The binder covered a largely hydrophobic helix at the N-terminus of the target, a protein tyrosine phosphatase from Hyphomicrobiales, along with neighboring loops and a charged patch rich in arginine. It started as two helices and an acidic tail.

Target sequence: MAFLPATLMTGIHFSRIILTDNFHEVVPGQLYRSAQPSGADLSDYKSRYGIRTVVNLRGEGRSAWYREEAETTAREGLVLINFRMSAYRALTLEESRALVAILRDAPKPILIHCKSGADRTGLASVIYESQIAGKDEKTAERQLSIAFGHFAVPFLSSAYAMDESWKDFEATLDGLDQQPKT

Starting binder: LSDVQVFSILIAIHNDLAIKEYERIVKKNGSGKAVEEAKIELILTLAVSKITLELFIKFKGNDDD

This is the structural model for those sequences.
């Protein structure tokens, strides 16, 4: 067995995620995802991708990173929407529907982020691709995978709460339109 | 369990399997080029595994803040 290649590829993968701040184009022109951006990152993303809205899944607070984000978005004329989530607790159905409404209504393009850009951001990206961009569920579900740093083993990992959140929400969609009302 | 704890366990299992494969090669061949090549591959596997774990901790440590 070739153990060295497997471990080397894994190390390279996480190196790339860290060095790029886990930034990805989810749906070009509509949704971009990342780990926690700096003020300089936000200015760069606005310049390069035309970002108009930042959806902050860590929620507002008094920490230095939040103050920097709030100041930069205000200065750059970006909409800042705070939607607090935990990586370790499944969203309620009400919370999931609220997130859909935010993502549907916010000015595009959107940058969505949490801390690592893997777990909470992965769930929100699945929801966006499925409910707003019209992608099939298997395609959308890749947004919550090791490709973006989401690592969760059922029954062992706390971050499996994000996988459970999607399963719970997906189950309610079997009998509904793709366009929620209210 | 935290993501770091689960990942650490998987790394430990992977490394144990790599050590066992090296031991199998030593038992089969005793000495020679195959043993020396397997030894180098094991040393590198363990070193890269340590680095990979450190990168994972940097990436995912304290994620829920």
């Amino acid at each position: 067995m070739a153990f060295l290649p497997a471990t080397l590829m894994t190390g390279i993968h996480f190196s790339r995620i860290i060095l790029t701040d886990n930034f990805h184009e989810v749906v070009p022109g509509q949704l971009y995802r990342s780990a926690q951006p700096s003020g300089a990152d936000l200015s760069d993303y606005k310049s390069r991708y035309g970002i108009r809205t930042v959806v902050n899944l860590r929620g507002e607070g008094r920490s230095a990173w939040y103050r920097e984000e709030a100041e930069t978005t205000a200065r750059e004329g970006l909409v800042l929407i705070n939607f607090r989530m935990s990586a370790y607790r499944a969203l309620t159905l009400e919370e999931s529907r609220a997130l859909v409404a935010i993502l549907r209504d916010a000015p595009k393009p959107i940058l969505i982020h949490c801390k690592s850009g893997a777990d909470r951001t992965g769930l929100a990206s699945v929801i966006y691709e499925s409910q707003i961009a019209g992608k099939d569920e298997k395609t959308a579900e890749r947004q919550l995978s090791i490709a973006f740093g989401h690592f969760a083993v059922p029954f062992l990992s706390s971050a499996y709460a994000m996988d459970e959140s999607w399963k719970d929400f997906e189950a309610t969609l079997d009998g509904l339109d793709q366009q929620p009302k209210t | 369990l935290s993501d770091v704890q689960v990942f650490s366990i998987l790394i430990a299992i992977h490394n144990d399997l790599a050590i066992k494969e090296y031991e199998r090669i030593v038992k089969k061949n005793g000495s020679g080029k195959a043993v020396e090549e397997a030894k180098i591959e094991l040393i590198l596997t363990l070193a890269v595994s340590k680095i990979t774990l450190e990168l994972f901790i940097k990436f995912k440590g304290n994620d829920d803040d």

All structures and binding effects here came from computational prediction, and none was measured in a lab.

The first mutant combined F59H and D64H, which was predicted to benefit binding. In the second helix, His59 kept the phenylalanine's contacts with target Phe14, Ile17 and Ile18, and its polar ring added a hydrogen bond to the backbone of target Gly149. In the tail, His64 gave up the aspartate's hold on target Ser86, Ala87 and Tyr88. Neither mutation could be credited alone, and both went into the current lead.

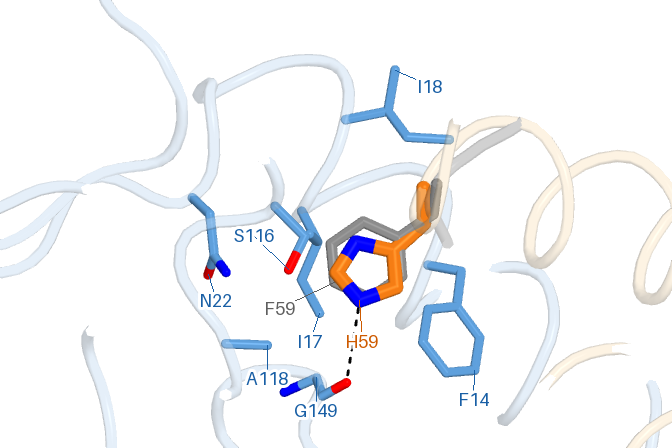
F59H, with the old side chain in gray, the new one in orange and target residues, including Phe14, Ile17, Ile18 and Gly149, in blue. These views use one predicted model apiece and draw its polar contacts as dashes; the description keeps to bonds found in a majority of the models.

Relative to the current lead, L1M, V48A and E54K strengthened the modelled association. Met1 kept the backbone hydrogen bonds to target Leu156 and Ser158 and added packing against Leu156. Ala48 retained target Thr7 but no longer reached Leu4 or Leu8, while binder position 54 made no lasting contact either way. Flexible methionine may have supplied the gain, though it was not tested alone. All three mutations were carried forward.

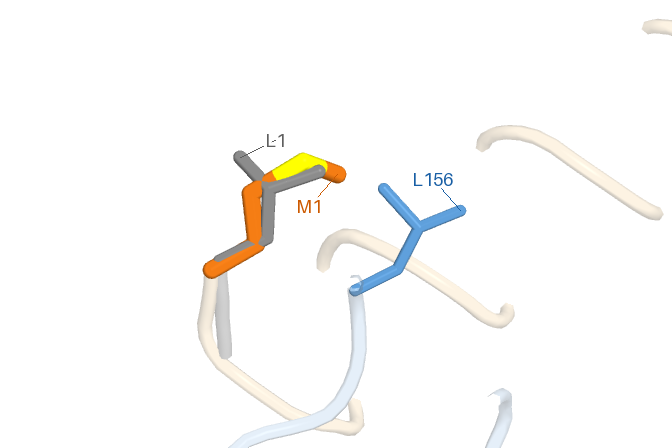
L1M beside target Leu156.

L17F, T52E and D63Q likely disfavored complex formation and were dropped. Phe17 met target Phe3 as the leucine had. Glu52 lost the threonine's contact with target Gly11 and its hydrogen bond to the Thr7 backbone. Gln63 traded a salt bridge with target Arg120 for hydrogen bonds. Putting a charge against the greasy helix, or removing one beside the arginine, could explain the decline.

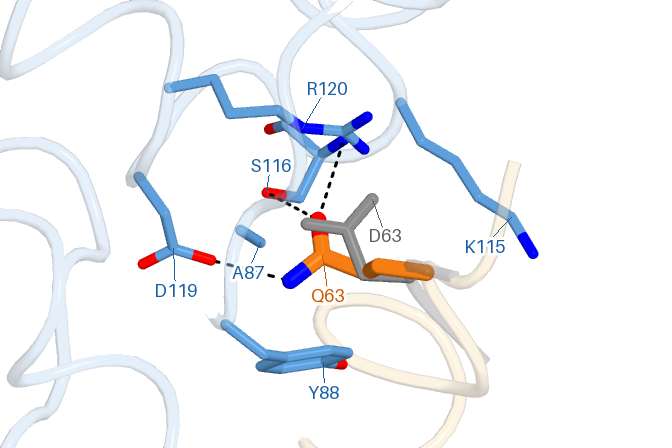
D63Q among target Tyr88, Ser116, Asp119 and Arg120.

The E41A and L44V mutant was predicted to bind worse and was set aside. Both positions, in the binder's second helix, had leaned on target Leu4. Val44 still did, but Ala41 fell short, suggesting that longer side chains covered this leucine better.

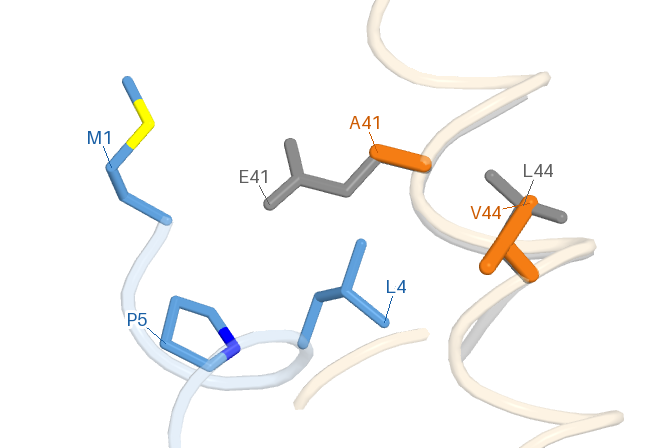
E41A and L44V near target Met1, Leu4 and Pro5.

After F7T and A48K, the predicted affinity was far lower, so the current lead stood. Binder Phe7 had rested against target Phe14 and Phe151, and Ala48 against target Thr7. The mutant could not be placed reliably, so lost aromatic packing and a crowded lysine were only plausible explanations.

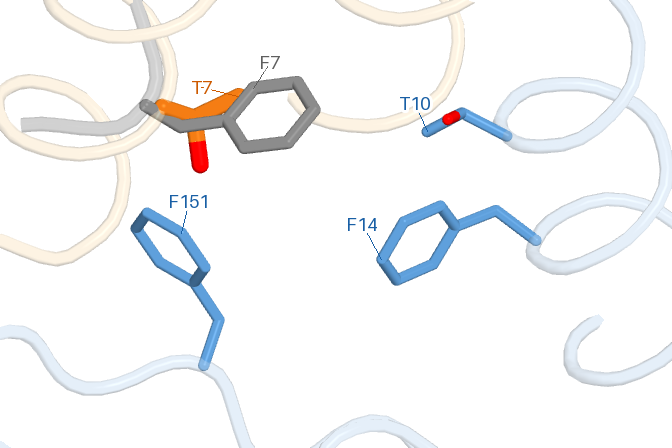
F7T laid onto the earlier design's pose, with target Thr10, Phe14 and Phe151.

F56D with D63N came out strongly unfavorable in the prediction and was discarded. Binder Phe56 had also contacted target Phe14 and Phe151, while Asp63 paired with target Arg120. Again no trustworthy bound arrangement emerged. A carboxylate between aromatic rings would be costly to desolvate, and neutralizing the tail residue may have added to the damage.

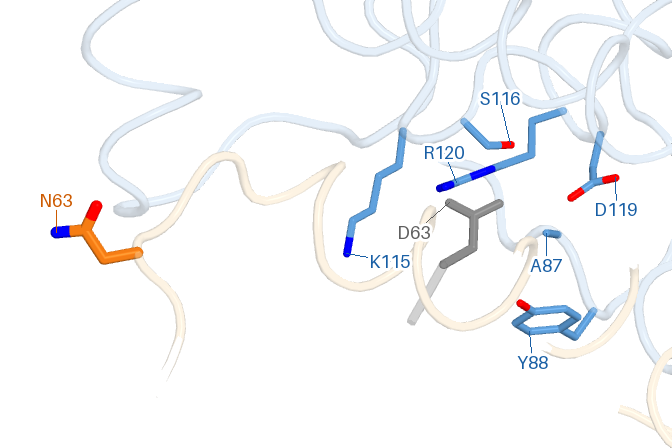
D63N superimposed on the earlier design's pose, near target Ser116, Asp119 and Arg120.

K60Y and D65Q were computed to harm binding and were not kept. Tyr60 packed against target Phe151 and hydrogen-bonded to Asp119, replacing the lysine's salt bridge to that aspartate. Gln65 lost the salt bridges to target Arg58 and Arg120. The tyrosine's new contacts apparently did not make up for what was lost, which included backbone pairing at binder Met1.

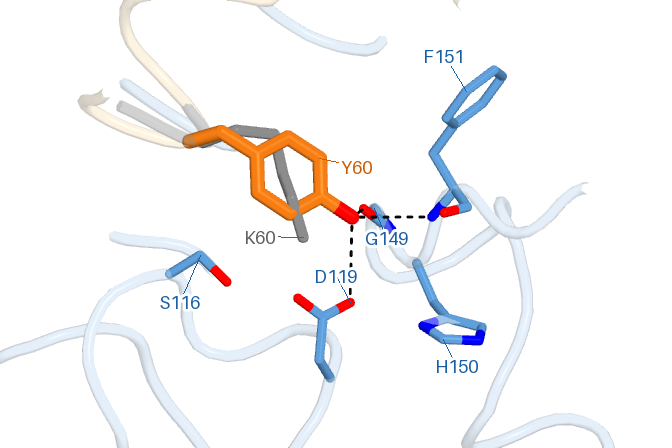
K60Y with target Asp119, Gly149 and Phe151.

A18L and D65N left the modelled association about the same, and the current lead stayed. Leu18 touched target Phe3 as the alanine had. Asn65 gave up the salt bridges but still held target Arg58 and Arg120 through its backbone. The charge at binder position 65 thus looked dispensable, unless the larger leucine compensated.

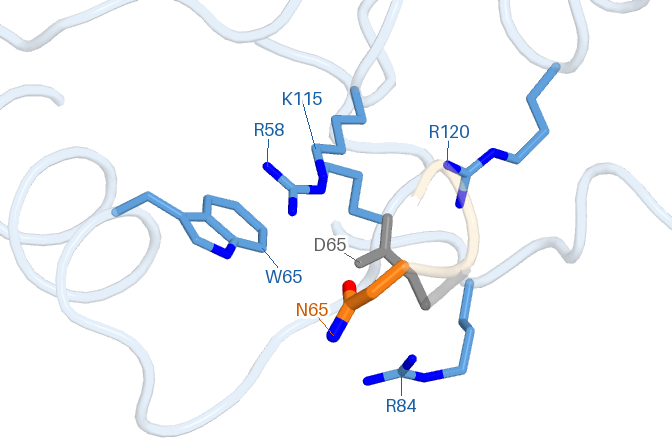
D65N near target Arg58, Arg84 and Arg120.

K39R, T52I and K54E were expected to disfavor complex formation and were rejected. Binder positions 39 and 54 had no stable target contact before or after. Ile52 lay against target Thr7, Thr10 and Gly11 without the threonine's hydrogen bond, and binder Ala48 lost its contact. Extra bulk may have fitted poorly here, though the charge reversal at 54 could also have mattered.

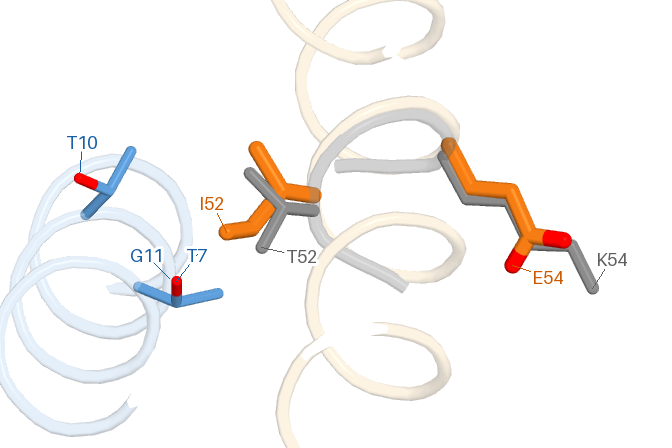
T52I and K54E, with target Thr7, Thr10 and Gly11.

The F7V, D63Y and D65E mutant bound worse in the prediction and went no further. Val7 reached target Phe151 but not Phe14. Neither Tyr63 nor Glu65 held the target's arginines, even though glutamate preserved the charge. Both the thinner aromatic packing and the loosened tail could have contributed.

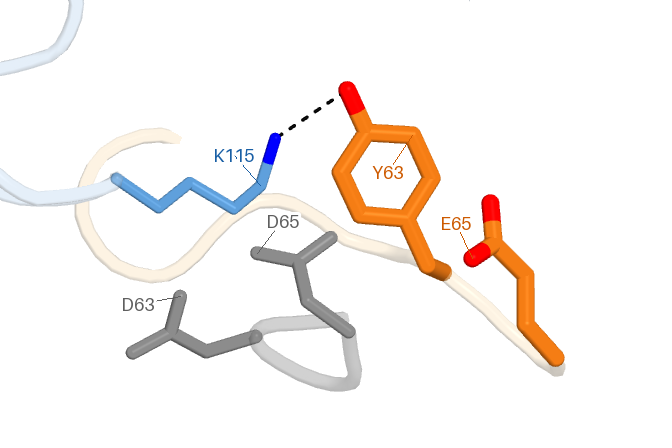
D65E and D63Y near target Lys115, with the old binder laid onto the new pose.

After S2N, H14T and A18Y, the computed affinity was lower, and none was retained. Binder position 2 only grazed target Ser158 in either form. Thr14 lost the histidine's contacts with target Phe3 and Thr7. Tyr18 kept the packing on Phe3 and picked up a hydrogen bond to Thr7, but seemingly could not stand in for the histidine one turn away.

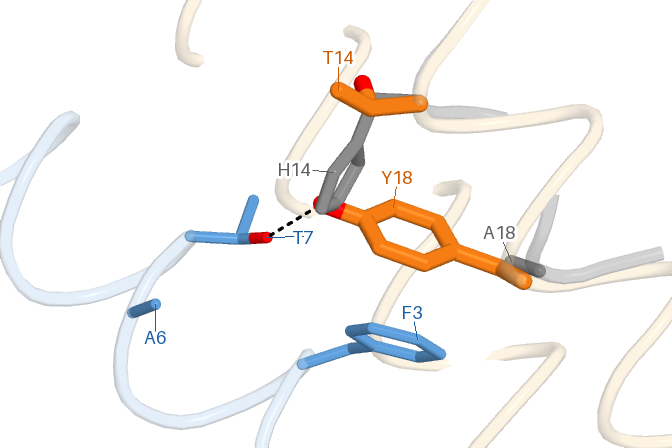
H14T and A18Y beside target Phe3, Ala6 and Thr7.

T52V with H59F had essentially no predicted effect, leaving the current lead in place. Val52 packed against target Thr7 and Thr10, and Phe59 kept the histidine's packing partners. Their hydrogen bonds to the backbones of target Thr7 and Gly149 disappeared. This suggested that shape mattered more than either bond, and cautioned against crediting His59 for the first mutant's gain.

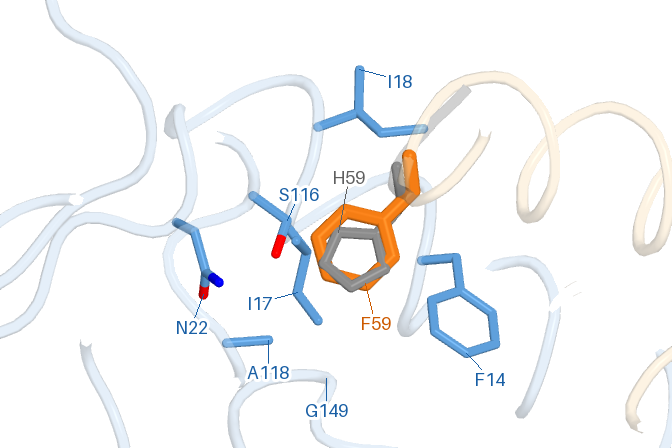
H59F among target Phe14, Ile17, Ile18 and Gly149.

L10D, S49L and D63E were predicted to be very harmful to binding and were dropped. Asp10 scarcely reached target Phe151, which the leucine had covered, and Glu63 lost the salt bridge to target Arg120. Leu49 gained packing on target Thr7, while binder His14 lost its contacts there and at target Phe3. Placing a charge beside Phe151 was a reasonable suspect, but not the only one.

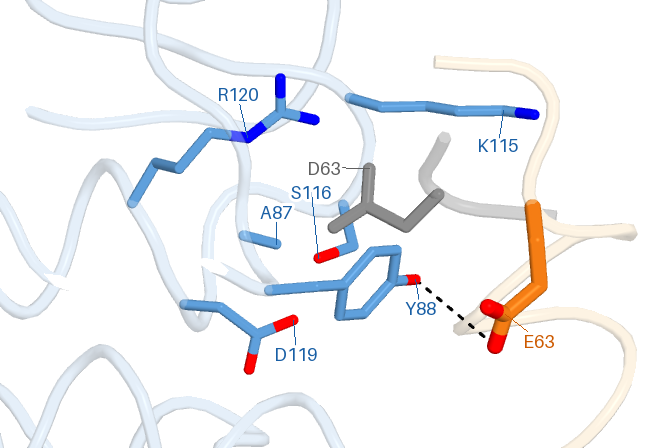
D63E with target Tyr88, Lys115 and Arg120.

Compared with the current lead, L55Y and D63H greatly weakened the modelled association and were not adopted. Leu55 had sat over target Gly11 and Ile18, whereas the larger Tyr55 met target Phe14 and Ser15 instead. His63 exchanged the salt bridge with target Arg120 for contact with Lys115. Tyrosine may have been too big for the hollow over the glycine, compounding the lost charge pair.

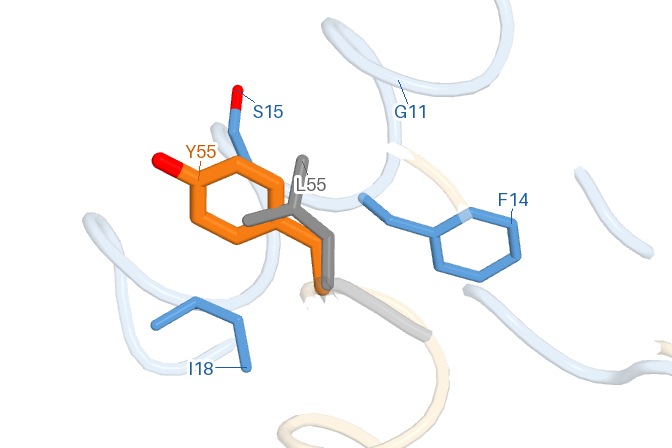
L55Y beside target Gly11, Phe14, Ser15 and Ile18.

F7Y, S49T and K60N were predicted to disfavor complex formation strongly and were discarded. Tyr7 kept target Phe151 but lost Phe14, and Thr49 made closer contact with target Thr7. Asn60 merely brushed target Asp119, the lysine's salt-bridge partner. A hydroxyl in the aromatic cluster and the missing positive charge were both plausible costs.

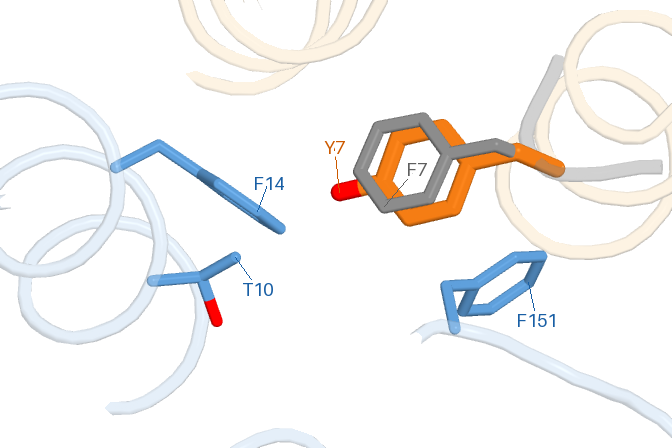
F7Y near target Thr10, Phe14 and Phe151.

The best design overall was the second mutant, carrying L1M, V48A, E54K, F59H and D64H. It was predicted to bind far better than the start, with a confidently modelled interface.

Final binder: MSDVQVFSILIAIHNDLAIKEYERIVKKNGSGKAVEEAKIELILTLAASKITLKLFIKHKGNDHD

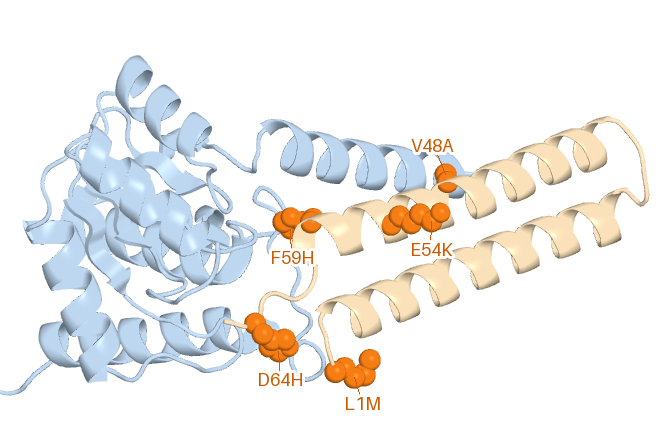
The final complex, with the target in pale blue, the binder in pale orange and side chains that differ from the start as orange spheres.

Because mutations always came in groups, the preferences at single positions remained inferences. The predictions favored a hydrophobic cluster of binder Phe7, Leu10 and Phe56 around target Phe14 and Phe151. Along the target's N-terminal helix, they favored binder His14, long side chains at 41 and 44, a small one at 48, threonine or valine at 52, leucine at 55, and histidine or phenylalanine at 59. Binder Met1 suited target Leu156.

At the charged patch, the predictions favored binder Lys60 opposite target Asp119 and binder Asp63 opposite target Arg120, with aspartate or asparagine tolerated at 65. The changes to avoid were polar or smaller residues in the hydrophobic cluster, added bulk or charge against the target's helix at binder positions 48, 52 and 55, and replacement of Lys60 or Asp63, since every mutant that altered either fared worse.